Engineer: Which surface of the target does the binder cover?

Analyst: A mostly helical face of a four helix bundle protein from a Flavobacteriales bacterium, rich in charged and polar side chains, with a few aromatic ones. The structures are models, and every outcome comes from a predicted interface score, with no affinity measured.

Engineer: The target sequence is: MNLPKADGRFQNQDSKEEELSSKKRFENLEVYQTACKFDNLLCSIFTYERSQKDPGLRAQVLNSSGSCQDNIAEGYERGGNAELMNFLRIAKGSIGESRSQVLRAKEREWISQDECDSLIPLAESISKQLGGYLSYLKKSGMKGERYLKEPGPRYGSDIDLLNLES

The starting binder, a 66-residue minibinder, is: MTASQELFEDFEYQYRELKARYKRFKAAMNDGNKKRAEALAAIVKNIAKRAAIYLSDIRKALKEEQ

In silico complex, binder last:
């Protein structure tokens, strides 16, 4: 989001509030779309044939990328601000794992520098966007406000937040 | 342990993840909660994508082991 808000500042906190409050579906979130792009590119680069040198690395990076996508989606659709923050924090950790695994693959020459350069900026963009969402949500929580309004019919019960605690 | 056996463990992990989410997906469909059902379908689809990748890898590994 690059539109300014009423306070005259273009800040990622204000943009993240508008995106989080105005989007009706998680598929329309920029961060989710970037996470999907990253995962698709990972799958095309980290093929079965390349992973023969370290089969565990392929599973690790595909699982961490999938965790990022899935936690963004689940946090957004659960509706509680505390739950959303917990899921987004897990997603941010997961994309950090993916970035580390990509760098390890490059260091061991399993992927080319060009392939690494195509992946790393996406992982960094995802991490930065998640950090912006988390920063915004934390500030509103410190004021006692709830950031996200429920969409119309909303599932009211929450999952066990102990798995999401930070 | 063989490559196909290791890949099978990766598939089993995704299968368990799919089963856990399927219960919630079925409930959302039965409740008519369209937004929640759509979200869970997207999550289940992503899990299924990973499961399919591991199944394809298992098939390749089995051919190489014969």
């Amino acid at each position: 989001m690059n539109l300014p808000k009423a306070d005259g500042r273009f800040q990622n906190q204000d943009s993240k509030e508008e995106e989080l409050s105005s989007k009706k579906r998680f598929e329309n979130l920029e961060v989710y779309q970037t996470a999907c792009k990253f995962d698709n590119l990972l799958c095309s680069i980290f093929t079965y044939e390349r992973s023969q040198k370290d089969p565990g690395l392929r599973a690790q990076v595909l699982n961490s990328s999938g965790s990022c996508q899935d936690n963004i989606a689940e946090g957004y659709e659960r509706g509680g601000n505390a739950e959303l923050m917990n899921f987004l924090r897990i997603a941010k950790g997961s994309i950090g794992e993916s970035r580390s695994q990509v760098l390890r693959a490059k260091e061991r020459e399993w992927i080319s520098q060009d392939e690494c350069d195509s992946l790393i900026p996406l992982a960094e963009s995802i991490s930065k966007q998640l950090g912006g969402y988390l920063s915004y949500l934390k500030k509103s929580g410190m004021k006692g406000e709830r950031y996200l309004k429920e969409p119309g019919p909303r599932y009211g019960s929450d999952i066990d937040l102990l798995n999401l605690e930070s | 342990m063989t490559a196909s056996q290791e890949l099978f463990e990766d598939f089993e992990y995704q299968y368990r993840e799919l089963k856990a989410r399927y219960k919630r997906f079925k409930a959302a469909m039965n409740d008519g909660n369209k937004k929640r059902a759509e979200a869970l379908a997207a999550i289940v689809k992503n899990i299924a994508k990973r499961a399919a990748i591991y199944l394809s890898d298992i098939r390749k590994a089995l051919k190489e082991e014969q």

Each trial is compared with the parent, the best design so far. We begin with N46Y in the binder's second helix, where the asparagine hydrogen-bonds to target Y32. What happens?

Analyst: Computed binding goes down sharply. The model cannot place the binder reliably, perhaps because a ring is too bulky for this spot.

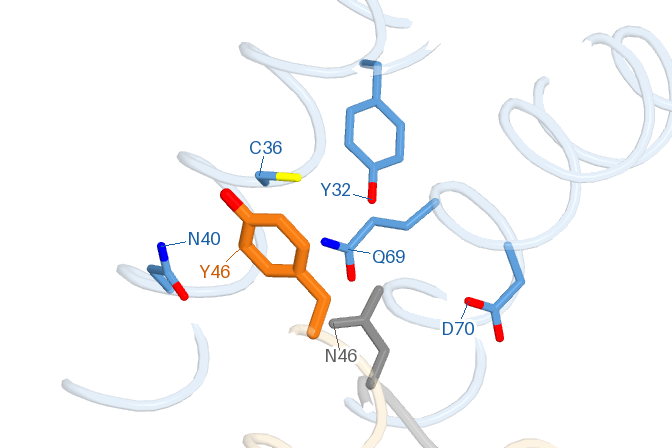
N46Y near target Y32, Q69 and D70, with the old side chain gray, the new one orange and target residues blue. Only one of the repeated predictions is pictured each time, with dashes for its possible hydrogen bonds; the text counts only contacts that most of the models share.

Engineer: What about K49Y, a turn further along? The lysine forms a salt bridge with target D39 and a hydrogen bond to N40.

Analyst: It is a large predicted loss, with no dependable docking. Tyrosine lacks the positive charge that probably suits the target's aspartate.

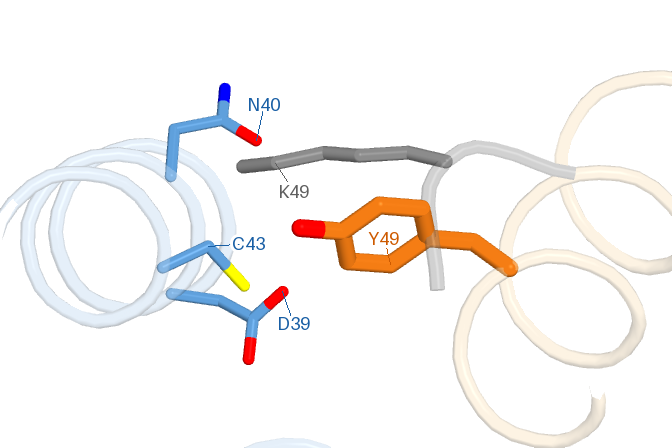
K49Y with target D39, N40 and C43.

Engineer: Binder I43, on the same helix, rests against target D70, A73 and E74. How does I43F fare?

Analyst: It is far inferior by the score, and its placement is uncertain. Both residues are hydrophobic, so shape is the likely problem: the rigid ring may not fit between the helices.

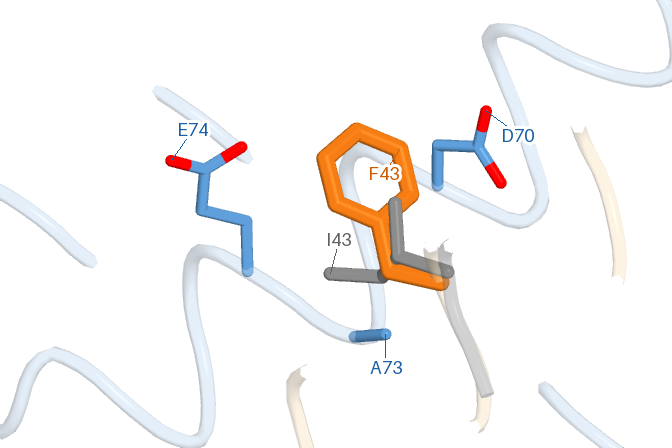
I43F laid onto the earlier design's pose, with target D70, A73 and E74.

Engineer: Now R21Y and K35R together. In the first helix, R21 forms a salt bridge with target E74; in the second, K35 only grazes target K24 and E77.

Analyst: Computed binding goes up, and this becomes the parent. Y21 hydrogen-bonds to E74. R35 lies against E77, forms a salt bridge with it and hydrogen-bonds to the backbone of K24. Arginine's broad charged tip can engage several partners, but either change could account for the result.

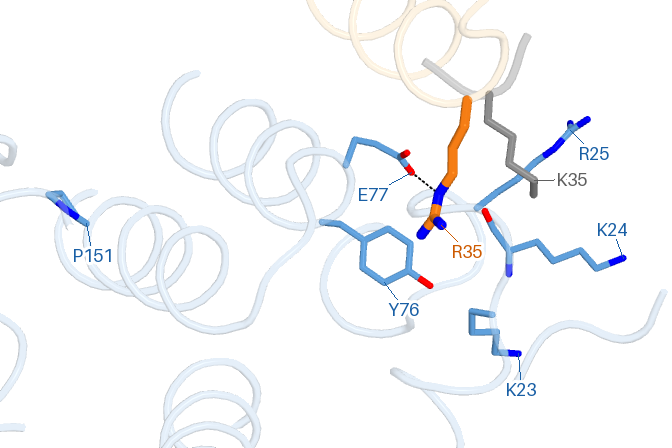
K35R with target K24, R25 and E77.

Engineer: In this parent, binder N46 hydrogen-bonds to target D70. What does N46S do?

Analyst: It brings a large predicted gain and is carried forward. Serine hydrogen-bonds to both Q69 and D70, and binder D10 now touches target A59. A shorter polar side chain probably lets the helices settle together more comfortably.

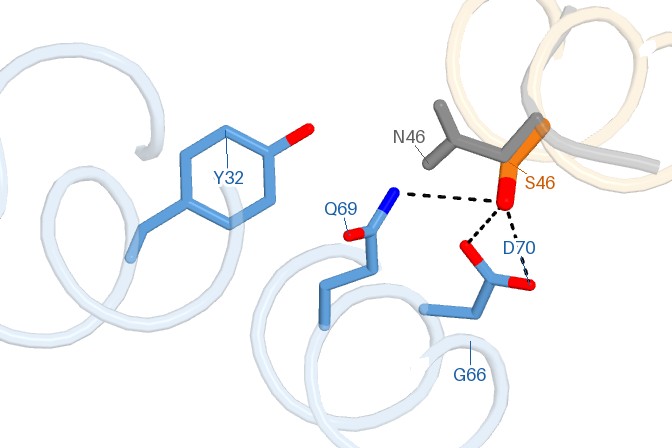
N46S with target Y32, Q69 and D70.

Engineer: Q14, in the binder's first helix, hydrogen-bonds to target N63. And with Q14F?

Analyst: Computed binding goes down steeply, and no trustworthy arrangement emerges. Phenylalanine cannot replace the hydrogen bond between the two amides, which may explain it.

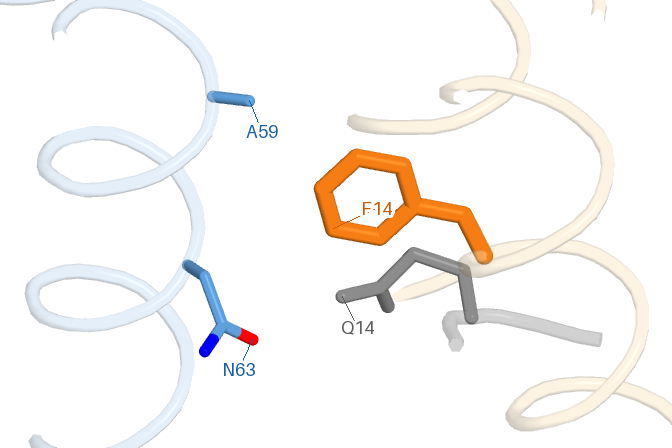
Q14F with target A59 and N63.

Engineer: A20S alters a first-helix alanine that has no consistent contact with the target.

Analyst: The prediction is about level, so the parent stays. Serine finds no lasting partner either.

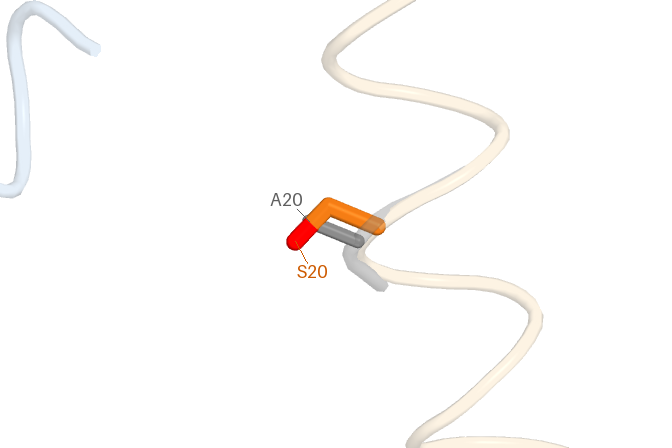
A20S, with no target residue near enough to draw.

Engineer: Take A42Q with R50A, both in the second helix. A42 sits against target F26, while R50 lies over target G66 and forms a salt bridge with D70.

Analyst: The pair is far inferior by the score, with no reliable bound position. Glutamine may crowd F26, and alanine gives up arginine's reach and charge. Their effects cannot be separated here.

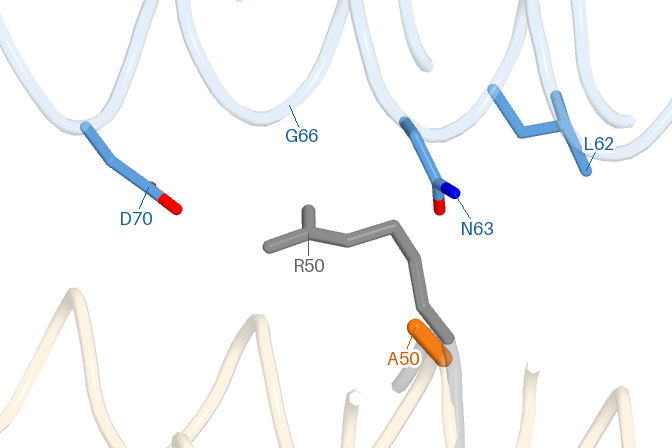
R50A laid onto the earlier design's pose, with target L62, G66 and D70.

Engineer: Binder E38, in the second helix, forms a salt bridge with target R25 but also lies near the negative E27. How does E38A compare?

Analyst: Computed binding hardly moves, and the change is left behind. Alanine just brushes target F26. Removing an attraction and a repulsion together may roughly cancel out.

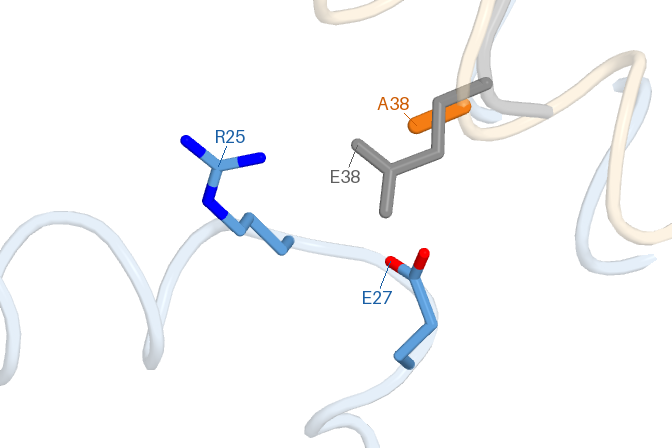
E38A with target R25 and E27.

Engineer: Next come S46N and Y54F. S46 hydrogen-bonds to target Q69 and D70. Y54, further along that helix, rests on target A59 and hydrogen-bonds to its backbone and to N63.

Analyst: Together they give a predicted loss. N46 bonds only to D70, while F54 stays against A59 without either hydrogen bond. This trial alone cannot say which matters.

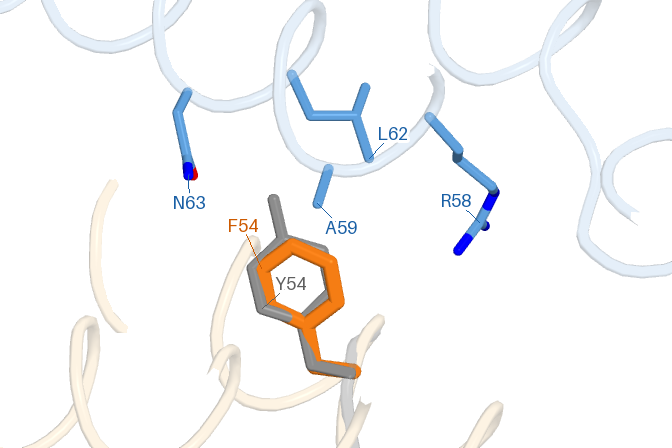
Y54F with target A59, L62 and N63.

Engineer: And Y54F by itself, removing the hydroxyl that bonds to target A59 and N63?

Analyst: It is about even by the score, so the parent stands. The ring still rests on A59, though binder D10 loses its contact there. The hydroxyl seems dispensable, which points to S46N as the cause of the paired result.

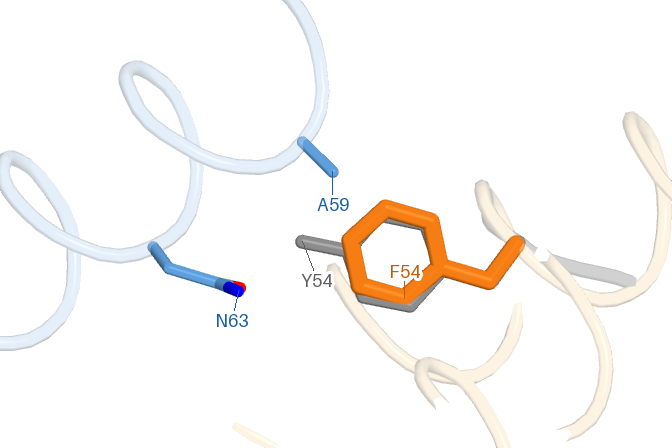
Y54F with target A59 and N63, the old binder laid onto the new pose.

Engineer: What if S46K replaces the serine bonded to target Q69 and D70?

Analyst: A large predicted loss follows, and the model finds no convincing fit. Lysine could pair with D70 in principle, but it is probably too long for the space.

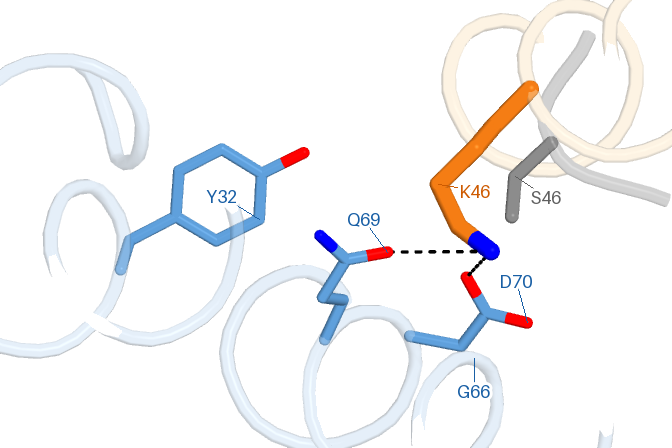
S46K with target Y32, Q69 and D70.

Engineer: Binder R36, early in the second helix, sits close to another positive residue, target R78. What comes of R36Y?

Analyst: It is superior by the score and becomes the parent. Tyrosine lies against target E74, E77 and R78, hydrogen-bonding to E74 and R78. It likely helps by replacing repulsion with a broad neutral surface and a hydroxyl that can both donate and accept, even though binder R35 now sits near the like-charged target R25.

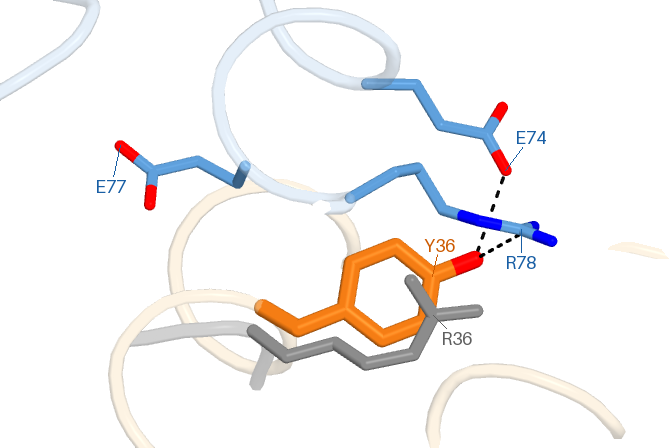
R36Y with target E74, E77 and R78.

Engineer: Here binder S46 hydrogen-bonds to target D70. How does S46N do alone?

Analyst: Computed binding goes down. Asparagine keeps that bond, but binder I53 loses contact with target L62, and binder E38 moves away from target E27. The larger side chain may shift the helix, consistent with serine outdoing every bigger residue tried here.

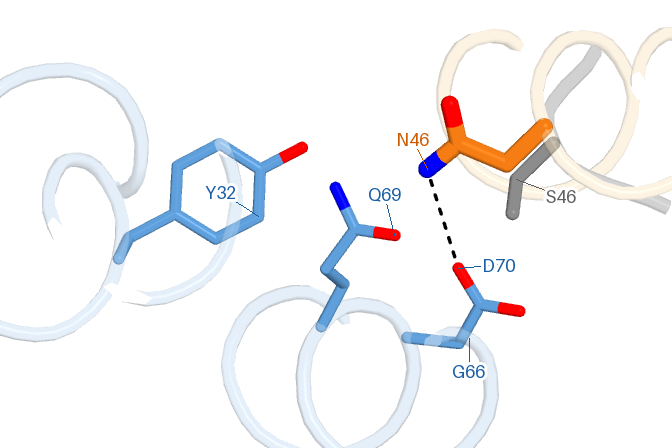
S46N with target G66, Q69 and D70.

Engineer: Suppose Q14F goes into this parent, where the glutamine still hydrogen-bonds to target N63.

Analyst: The predicted loss is again large. F14 leans on N63 without the bond, and binder D10 leaves target A59. Binder R50 trades target G66 and D70 for a salt bridge with D39 and a hydrogen bond to the L62 backbone. The ring apparently disturbs the neighboring contacts too.

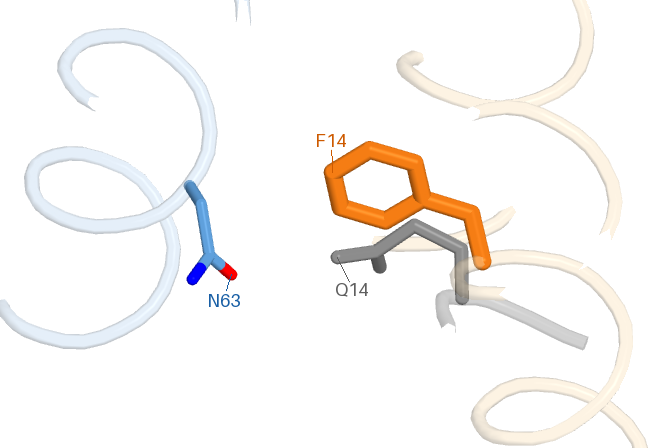
Q14F with target N63.

Engineer: Now A3K accompanies Q14F. A3, at the start of the first helix, has no regular partner, and Q14 has its bond to target N63.

Analyst: This design is far inferior by the score. K3 hydrogen-bonds to target Q52 and F14 touches N63, but binder Y54 loses its bond to N63 and binder Y36 comes off target E77. Q14F is the likely cause, given its showing alone, and the lysine does not make up for it.

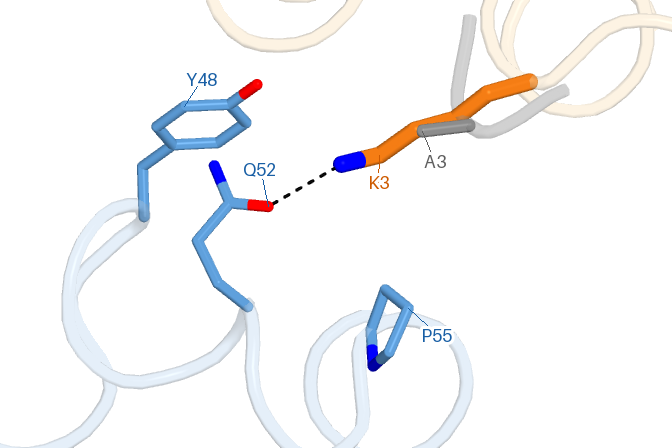
A3K with target Y48, Q52 and P55.

Engineer: Binder A20 still has no stable contact with the target. What does A20S do in this parent?

Analyst: Computed binding is essentially unchanged, and alanine stays. The serine also remains unengaged, suggesting that this position lies outside the interface.

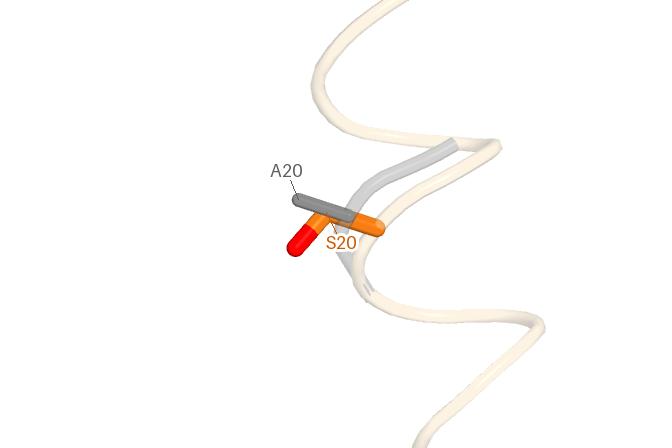
A20S, with no target residue within drawing range.

Engineer: K60, late in the binder's second helix, lies along target Y48 and forms a salt bridge with E49. What about K60Y?

Analyst: Computed binding goes down heavily, leaving the placement in doubt. Lysine offers a flexible hydrocarbon stem to the ring and a charge to the acid, a combination tyrosine probably cannot match.

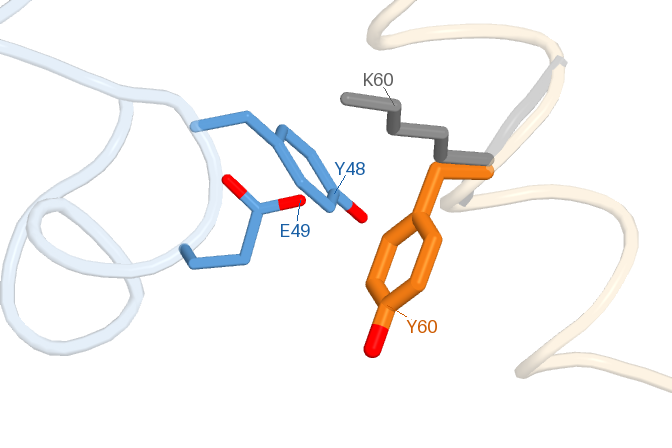
K60Y laid onto the earlier design's pose, with target Y48 and E49.

Engineer: And L40S? This second-helix leucine makes only glancing contact with target E74.

Analyst: It is a large predicted loss. Serine has no persistent target contact, and binder Y36 no longer lies snugly against E74 and R78. Leucine's own contact hardly explains this; it may support Y36 or the binder's fold.

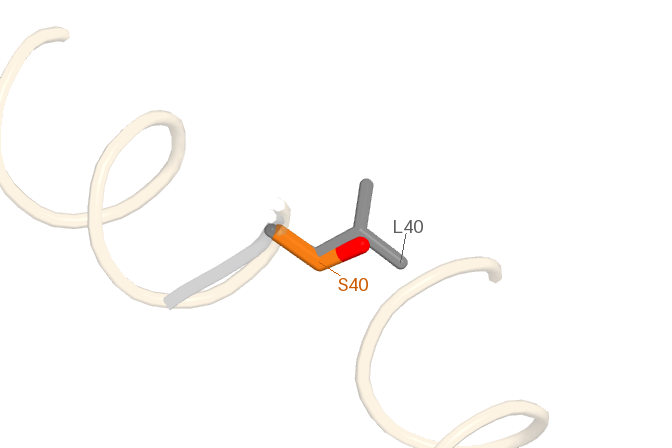
L40S with the old binder laid onto the new pose and no target residue near enough to draw.

Engineer: Which design is best overall?

Analyst: The one carrying R21Y, K35R, R36Y and N46S. It is far superior to the start by the score, and its interface is modelled with confidence.

Its sequence is: MTASQELFEDFEYQYRELKAYYKRFKAAMNDGNKRYAEALAAIVKSIAKRAAIYLSDIRKALKEEQ

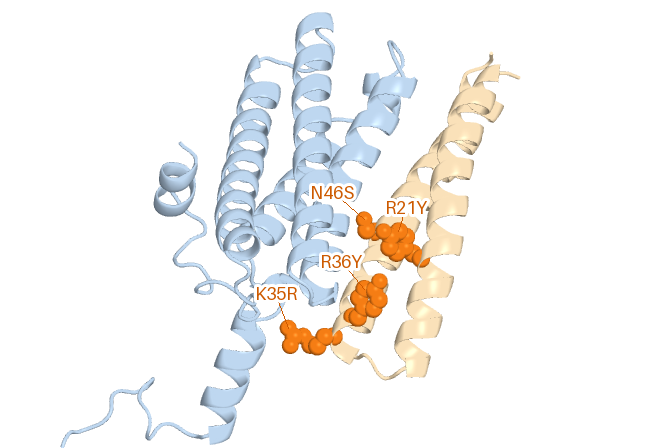
The final complex, with the target pale blue, the binder pale orange and side chains that differ from the start as orange spheres.

Engineer: So what does this target want from a binder?

Analyst: The predictions favor a close-fitting second helix, with small, polar serine at binder position 46 facing target D70, and isoleucine over phenylalanine at 43. They favor lysines at binder 49 and 60 opposite target D39 and E49, glutamine at 14 for target N63, and tyrosine at 36 against target E74, E77 and R78.

Binder Y21 with R35 is supported only as a pair, as is keeping A42 with R50. Binder L40 is worth retaining despite its slight contact, while the changes tried at 20, 38 and 54 are tolerated. The predictions argue against bulk at binder 46, a positive charge at 36, and aromatic rings in place of the well-paired residues at 14, 43, 49 and 60.